Target, SsrA-binding protein from Bacteria candidate phyla: MKKLVNKNRRAFYDYEIGDRYEAGMSLFGSEIKSIREGRVTLRGSFISIQGGEAFWKSGLIQPWEHMKQGTGHEDRRDRKLLLHKKELKKIIKAMDERGATIVPLALVLVRGRAKLQIAIAKGKKQYDKRHDLKEKDVKRRELAGSIRL

Starting binder, an antibody Fv: VH: QVQLVQSGAEVKKPGASVKVSCKASGYTFTDHLYSWVRQAPGQGIEWMGWIYPRDGQLNYAQKVQGRVTMTTDRSTSTAYMDLRSLRSDDTAVYYCARGPSSTNLLQALLGAMDVWGQGTTVTVSS VL: DVVMTQSPLSLPVTLGQPASISCRSSQSLKKSYRNKKLNWFQQRPGQSPRRLIYKLSNRSSGVPDRFSGSGSGTDFTLKISRVEAEDVGFYYCMQLRLLLFTFGGGTKVEIK

Here is the predicted structure of the unmutated complex.
Amino acid sequence: MKKLVNKNRRAFYDYEIGDRYEAGMSLFGSEIKSIREGRVTLRGSFISIQGGEAFWKSGLIQPWEHMKQGTGHEDRRDRKLLLHKKELKKIIKAMDERGATIVPLALVLVRGRAKLQIAIAKGKKQYDKRHDLKEKDVKRRELAGSIRL
Amino acid sequence: QVQLVQSGAEVKKPGASVKVSCKASGYTFTDHLYSWVRQAPGQGIEWMGWIYPRDGQLNYAQKVQGRVTMTTDRSTSTAYMDLRSLRSDDTAVYYCARGPSSTNLLQALLGAMDVWGQGTTVTVSS
Amino acid sequence: DVVMTQSPLSLPVTLGQPASISCRSSQSLKKSYRNKKLNWFQQRPGQSPRRLIYKLSNRSSGVPDRFSGSGSGTDFTLKISRVEAEDVGFYYCMQLRLLLFTFGGGTKVEIK
Repeated sequence: MKKLVNKNRRAFYDYEIGDRYEAGMSLFGSEIKSIREGRVTLRGSFISIQGGEAFWKSGLIQPWEHMKQGTGHEDRRDRKLLLHKKELKKIIKAMDERGATIVPLALVLVRGRAKLQIAIAKGKKQYDKRHDLKEKDVKRRELAGSIRL
Repeated sequence: QVQLVQSGAEVKKPGASVKVSCKASGYTFTDHLYSWVRQAPGQGIEWMGWIYPRDGQLNYAQKVQGRVTMTTDRSTSTAYMDLRSLRSDDTAVYYCARGPSSTNLLQALLGAMDVWGQGTTVTVSS
Repeated sequence: DVVMTQSPLSLPVTLGQPASISCRSSQSLKKSYRNKKLNWFQQRPGQSPRRLIYKLSNRSSGVPDRFSGSGSGTDFTLKISRVEAEDVGFYYCMQLRLLLFTFGGGTKVEIK
């Protein structure tokens, strides 16, 4: 049975959702513990293809307690996704041929293992420009400071 | 005037990092794909990566995977390329380039590198 | 990984004569957007590169019609119908299959 940990509700609003996939993840033990406590945020994260491999980027897994000073997992580190070879080929083909994007939909626990549900997606029309700007505003403020719109 | 203006020349020692900036003007920053290439002295052009700020997609060349980070800042209309653990063979002119306005990744890629920055010389020497 | 091989490496030309630059890919581009994932770039001495041709055969804005691109499968060609003095420099093909860009090694065009 799958247990829902977090759902990226923004993705269903911002994108037309196509084919869906369920990916394993390369995680540290501290990250798995945080996921089981629901300390995860998918909003503002995305899927990147690098060297024929898929990565979940900017996904938040809050730090685990009792981390040593200056060590431990980074809360938004890149996390490698574990997909079947044929699934990766289909995803890359969609991006390569149709310009599709890949979005995270949900994080679930399947028999105690964390899985990220992702989808091939196409952006909707720009009526939600303010939401896109808000997500980018957060990243910009972390890097550059205050911004006037 | 559509323009990309890059940061100035840098001299670095092996093991250091460099962060090159590429400031855009004259257009809406987020609807374009940004590419980074480099050219070692007397050599051809080598692609390093691209980033598409609209939806956050990016890709890096295998040769620099693990040492490079590409980012953008919409508030300053600036793209960045950060290259770490520098070696003497990273000595090159680094260029940024943007593609056409597009809300579609495929069209952004197909038309990539339409407008070019002036280049940034990075010298890595002991 | 796709490797792009250009020939010749150096191309001395006579003004007003045609020139042809070849680019060969290690893998076919026929299934990659019907060969259209190939662009051509020019770099004049001392300048940044500029895009000449994109999507196989489309000239960029401001590129004279003496430049044309063609090809299919693994073999691609940039032609200059009448070489002018301003055409001196390096020419690069670039493939963009599978979300990756790969440049060829370049061809130097010079006036003899």

The site combines strands carrying Phe46 to Gln50 and Lys57 with a helical stretch from Ile92 to Arg98, followed by Gly99 in a loop. Binder residues take the prefix H: (heavy) or L: (light), and target residues take none. Numbering is sequential along each chain.

On the strand side, H:Gln57 hydrogen-bonds to Thr101 and the Ile47 backbone. H:Leu58 rests against Gln50 and Lys57 while its backbone bonds to Ser48, and framework H:Gln65 bonds to Gln50. On the helix, H:Leu106 meets Arg98, and L:Leu99 covers Met95 and Asp96. Asp96 also forms a salt bridge with L:Lys37 and a hydrogen bond with the L:Leu98 backbone.

All structures and changes in binding here are computed predictions, unconfirmed by measurement.

## Mutant 1

Together, H:N104R, L:Y33H and L:L99D are expected to reduce affinity greatly, so the starting design remains the incumbent.

The mutant cannot be placed reliably, leaving its contacts unknown. In the incumbent, H:Asn104 only grazes Arg98 and Gly99, as L:Tyr33 does Glu97, whereas L:Leu99 packs against Met95 and Asp96. Repulsion is plausible, with a new aspartate near Asp96 and a new arginine near Arg98, but neither is tested alone.

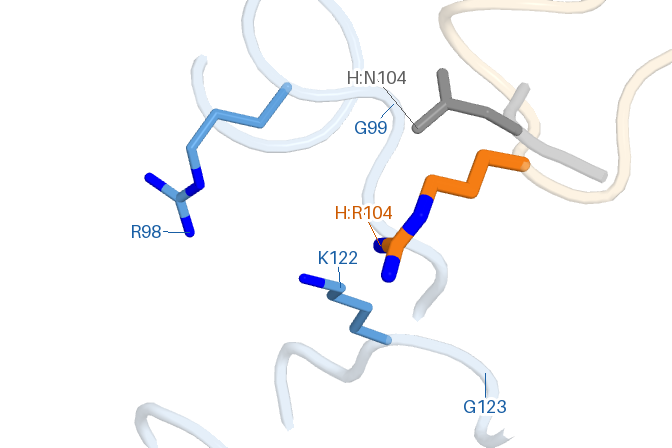
H:N104R overlaid on the earlier pose, with the old side chain gray, the new one orange, and target residues including Arg98 and Gly99 blue. These views use one predicted model apiece and draw its polar contacts as dashes; the text counts only contacts that most of the models share.

## Mutant 2

H:G56T with H:L106W is expected to reduce affinity sharply, and neither is kept.

In CDR-H2, H:Thr56 presses on Phe46, which the glycine only brushed. In CDR-H3, H:Trp106 keeps the leucine's contact with Arg98 and adds Gly99. The binder also moves, suggesting that the extra bulk gains local packing at the expense of overall fit.

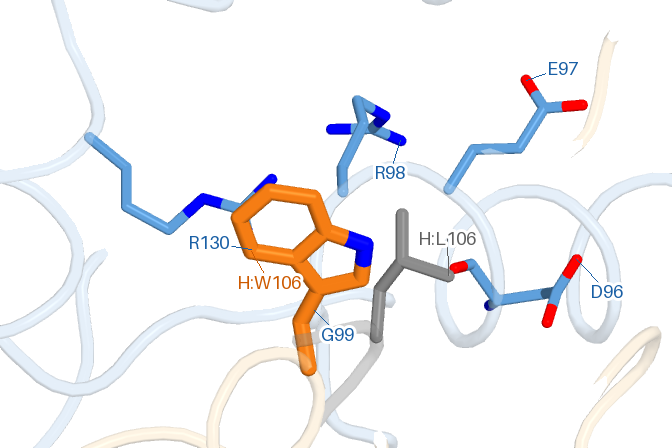
H:L106W beside target Glu97, Arg98, Gly99 and Arg130.

## Mutant 3

The replacements H:D55N and H:D114A are expected to enhance affinity, and this mutant becomes the incumbent.

H:Asn55 stays at the margin of Phe46 and Thr101, losing the aspartate's faint contact with Tyr15. Position H:114 in CDR-H3 has no stable target contact before or after. The pose shifts, but the contacts do not explain the gain. Both replacements remove a negative charge, which might ease the approach to a site containing Asp96 and Glu97.

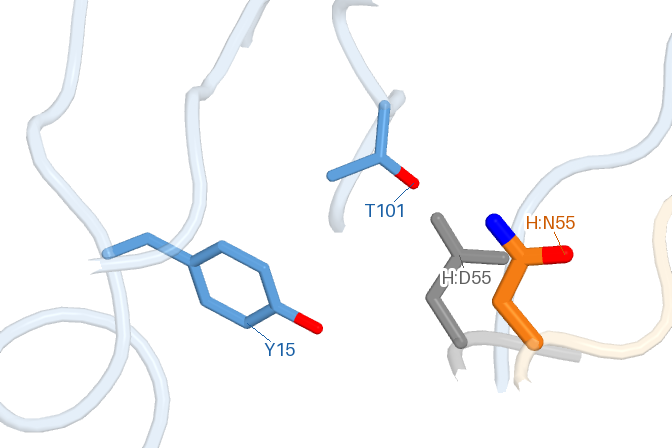
H:D55N near target Tyr15 and Thr101.

## Mutant 4

Combining H:N55M and L:L98K is expected to reduce affinity. The incumbent stands.

H:Met55 skims Phe46 and Thr101, as the asparagine did. In CDR-L3, L:Lys98 keeps the backbone hydrogen bond to Asp96 but gives up the leucine's packing on Ile92 and Asp96. The shifted pose adds backbone bonds from H:Gly56 to Ser48 and from L:Leu99 to Asp96, apparently too little to compensate. A charge may be a poor match for the nonpolar Ile92.

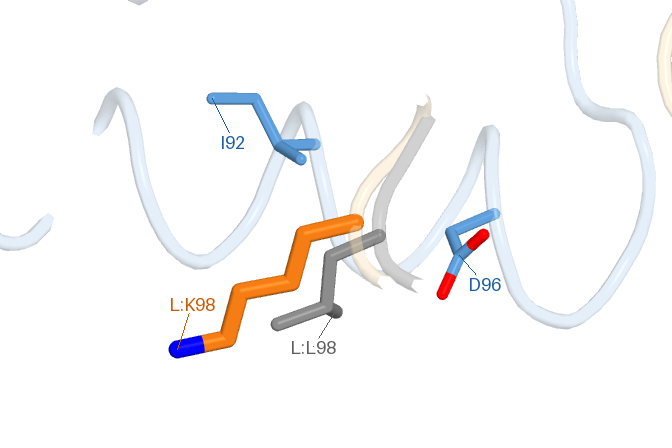
L:L98K by target Ile92 and Asp96, with the old binder overlaid on the new pose.

## Mutant 5

This mutant carries H:L58I, H:L106G and L:L96Y, and is expected to reduce affinity substantially. It is dropped.

No dependable pose emerges. In the incumbent, H:Leu58 lies against Gln50, H:Leu106 lies against Arg98, and L:Leu96 just reaches Asp96. Glycine removes the side chain that meets Arg98, while the branching of isoleucine or the bulk of tyrosine could also disturb the fit.

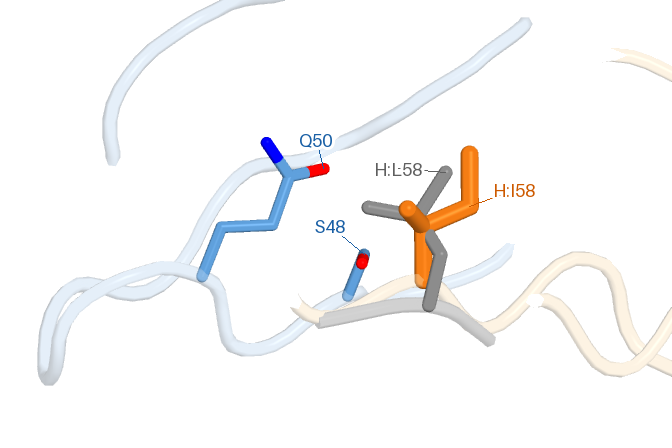
H:L58I overlaid on the earlier pose, near target Ser48 and Gln50.

## Mutant 6

H:G56L and L:K37H are jointly expected to reduce affinity and are not carried forward.

L:Lys37 in CDR-L1 packs against Asp96, pairs with its charge and hydrogen-bonds to its backbone. Histidine, shorter and mostly neutral, retains only a glancing contact. The pose moves, and H:Leu56 lacks even the glycine's light touch on Phe46 and Ser48. The lost hold on Asp96 is a likely contributor, though the two effects cannot be separated.

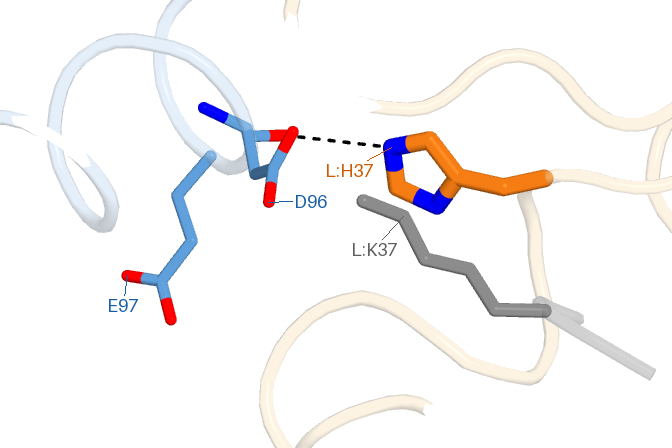
L:K37H facing target Asp96 and Glu97.

## Mutant 7

Introducing H:L105F and L:S32K is expected to enhance affinity, and both join the incumbent.

H:Leu105 sits loosely near Met95, Gly99 and Ala100, whereas H:Phe105 settles onto Gly99. Glycine leaves its backbone exposed, offering a surface that can suit a flat ring. As the pose adjusts, H:Gln65 gains packing on Gly51. Position L:32 makes no lasting contact in either form, although its new charge could contribute from a distance.

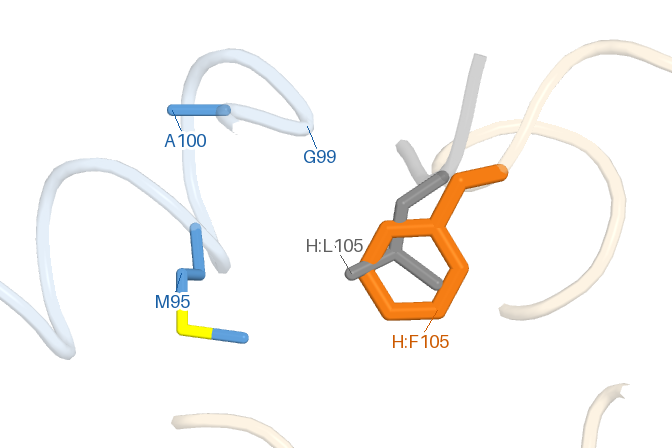
H:L105F with target Met95, Gly99 and Ala100.

## Mutant 8

The pair H:Q57M and L:L99K is expected to reduce affinity severely, leaving the incumbent in place.

The new pose is too uncertain to read. In the incumbent, H:Gln57 bonds to the Ile47 backbone and lies against Ser48 and Met95, and methionine has no amide to make that bond. Lysine brings a charge where L:Leu99 covers Met95 and Asp96. Either change could be costly.

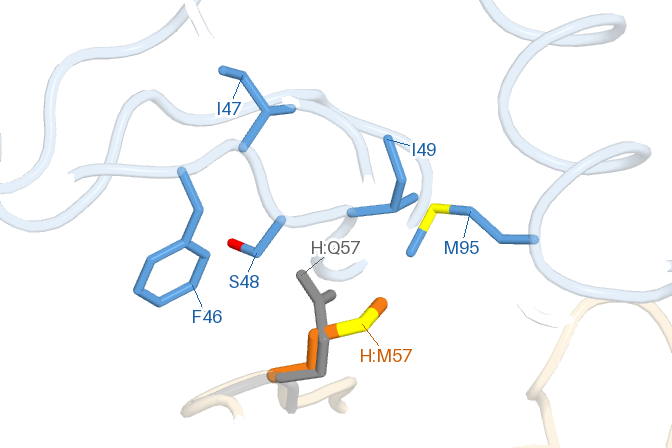
H:Q57M overlaid on the earlier pose, among target Phe46, Ile47, Ser48 and Met95.

## Mutant 9

H:P100R, H:Q107S and L:K37R together are expected to enhance affinity. All three are carried forward.

L:Arg37 preserves the lysine's salt bridge to Asp96 and its bond to that residue's backbone, perhaps with better geometry from the broad guanidinium group. Neither CDR-H3 position holds a steady target contact before or after, though replacing proline may alter the loop. Elsewhere, H:Gln57 gains packing on Phe46. No single replacement can be credited.

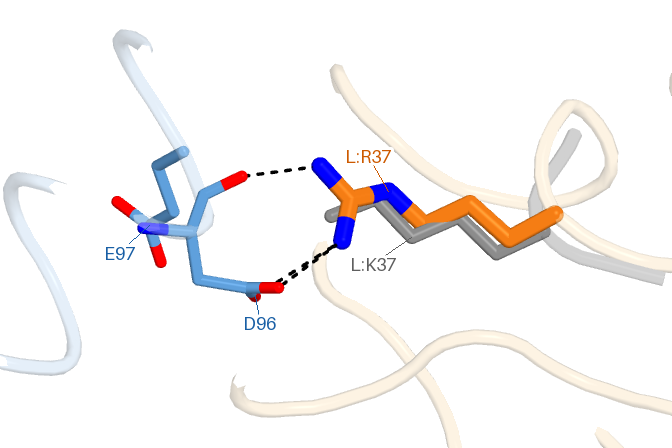
L:K37R by target Asp96 and Glu97, with the old binder overlaid on the new pose.

## Mutant 10

The set H:G56Y, H:R100L and L:L98V is expected to reduce affinity greatly and is discarded.

H:Tyr56 turns a marginal contact with Phe46 into packing, and H:100 still has no steady partner. L:Val98 keeps the backbone bond to Asp96 but loses Ile92. In the shifted pose, H:Gln57 trades Phe46 and Ser48 for Met95, and H:Asn59 loses its bond to the Gly51 backbone. A side chain at H:56 may displace its CDR-H2 neighbors.

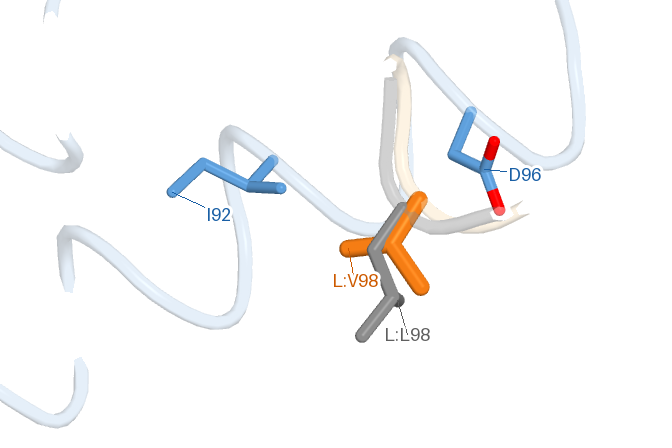
L:L98V near target Ile92 and Asp96, with the old binder superimposed on the new pose.

## Mutant 11

Pairing H:N59D with L:L98I is expected to reduce affinity steeply. The incumbent is retained.

H:Asp59 loses the asparagine's bond to the Gly51 backbone and only skirts Ile49 to Gly51, plausibly because a carboxylate cannot donate a hydrogen bond. L:Ile98 keeps its backbone bond but packs on Met95 and Asp96 instead of Ile92. As the binder moves, L:Leu99 loses Met95 and its own backbone bond to Asp96, and H:Gln57 leaves Phe46.

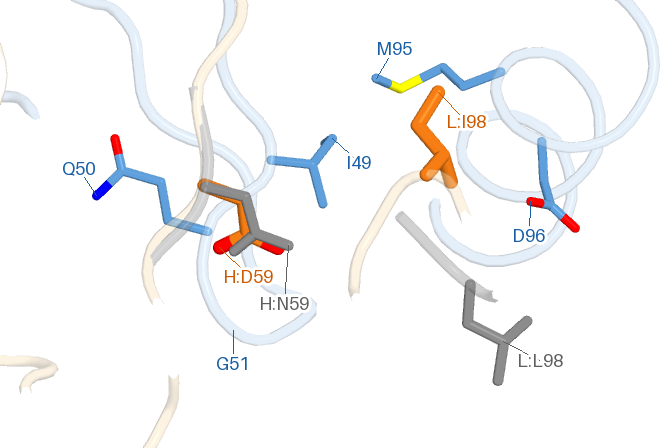
L:L98I and H:N59D with target Gln50, Gly51, Met95 and Asp96, the old binder overlaid on the new pose.

## Mutant 12

Two phenylalanine replacements, H:L58F and L:L98F, are expected to reduce affinity by a large margin. Neither is adopted.

H:Phe58 packs on Lys57 instead of Gln50, and its neighbor H:Gln57 loses Phe46. L:Phe98 keeps the backbone bond to Asp96 but no longer lies against Ile92. The rings remain hydrophobic, so shape is the likelier problem at one or both positions.

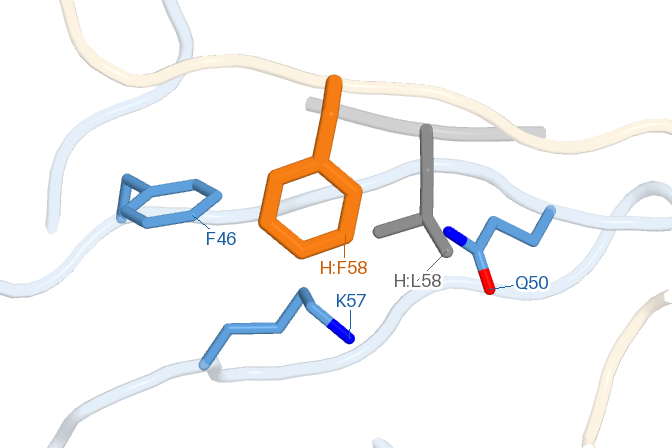
H:L58F among target Phe46, Gln50 and Lys57.

## Mutant 13

With L:Y33K and L:L98G, affinity is expected to stay about the same, and the incumbent is unchanged.

L:Lys33 loses the tyrosine's packing on Glu97, and L:Gly98 loses Ile92 while keeping the backbone bond to Asp96. Neighbors appear to compensate, as L:Lys31 takes up Glu97 and L:Leu99 takes up Ile92. The leucine at L:98 therefore seems dispensable when another residue covers its patch.

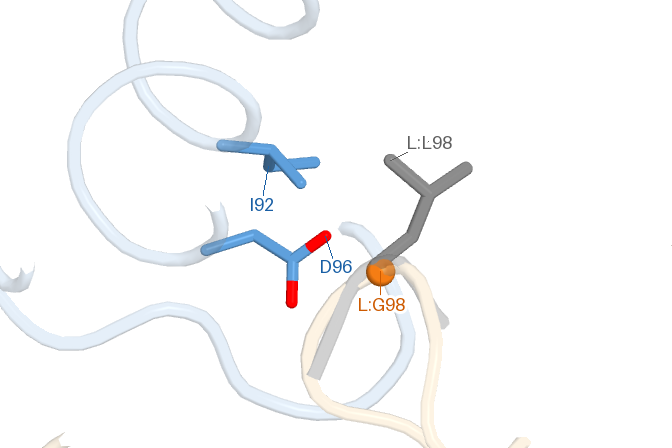
L:L98G beside target Ile92 and Asp96.

## Mutant 14

H:S102W plus L:L96W is expected to reduce affinity sharply, so the incumbent stays.

H:Trp102 reaches Val138 and Arg141, outside the main site, where the serine had no stable contact. L:Trp96 hydrogen-bonds to Asp96, which the leucine only grazed. The pose shifts: H:Gln65 bonds to the Gly51 backbone, L:Leu99 gains Ile92, and H:Gln57 exchanges Phe46 for Met95. The added contacts do not explain the decline, which may reflect poorer overall seating.

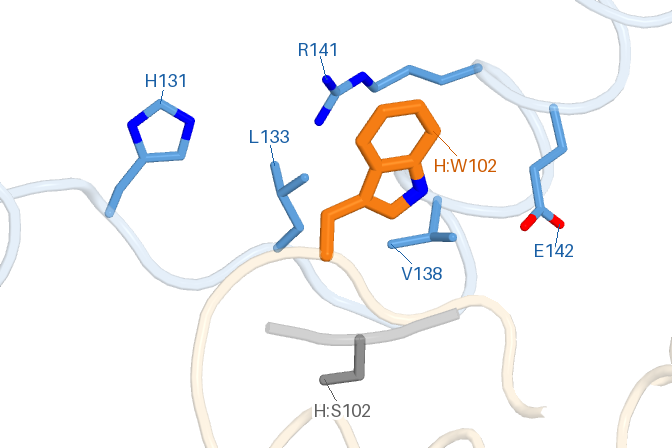
H:S102W near target Leu133, Val138 and Arg141.

## The resulting design

Mutant 9 is the best overall. It carries H:D55N, H:P100R, H:L105F, H:Q107S, H:D114A, L:S32K and L:K37R, which together are expected to enhance affinity greatly over the start, and its interface is predicted with confidence.

Final sequence: VH: QVQLVQSGAEVKKPGASVKVSCKASGYTFTDHLYSWVRQAPGQGIEWMGWIYPRNGQLNYAQKVQGRVTMTTDRSTSTAYMDLRSLRSDDTAVYYCARGRSSTNFLSALLGAMAVWGQGTTVTVSS VL: DVVMTQSPLSLPVTLGQPASISCRSSQSLKKKYRNKRLNWFQQRPGQSPRRLIYKLSNRSSGVPDRFSGSGSGTDFTLKISRVEAEDVGFYYCMQLRLLLFTFGGGTKVEIK

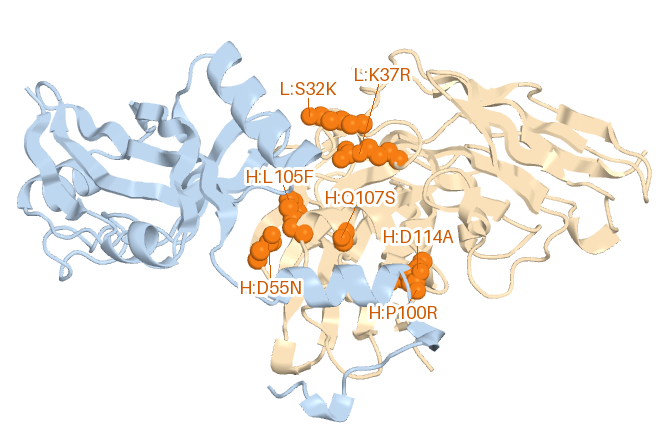
The final complex, with the target pale blue, the binder pale orange, and side chains that differ from the start as orange spheres.

## What the target wants

On the helix, the predictions favor a long, positive side chain at L:37 to pair with Asp96, supported by backbone hydrogen bonds from L:98 and L:99. Leucine suits L:99, covering Ile49, Met95 and Asp96, while L:Leu98 or a neighbor covers Ile92. L:Tyr33 on Glu97, H:Leu106 on Arg98 and an aromatic H:105 on Gly99 complete this side.

On the strands, they favor glycine at H:56, leucine at H:58 against Gln50, and amides at H:57 and H:59 to bond with the Ile47 and Gly51 backbones. Once H:Gln57 packs on Phe46, every mutant that loses this contact is predicted to bind far more weakly.

The predictions disfavor charge at L:99, histidine at L:37, and extra bulk that adds a contact while disturbing established ones. Each accepted mutant also makes the binder more positive, though added positive charge does not help everywhere. Because all replacements come in groups, these preferences for individual positions remain inferences.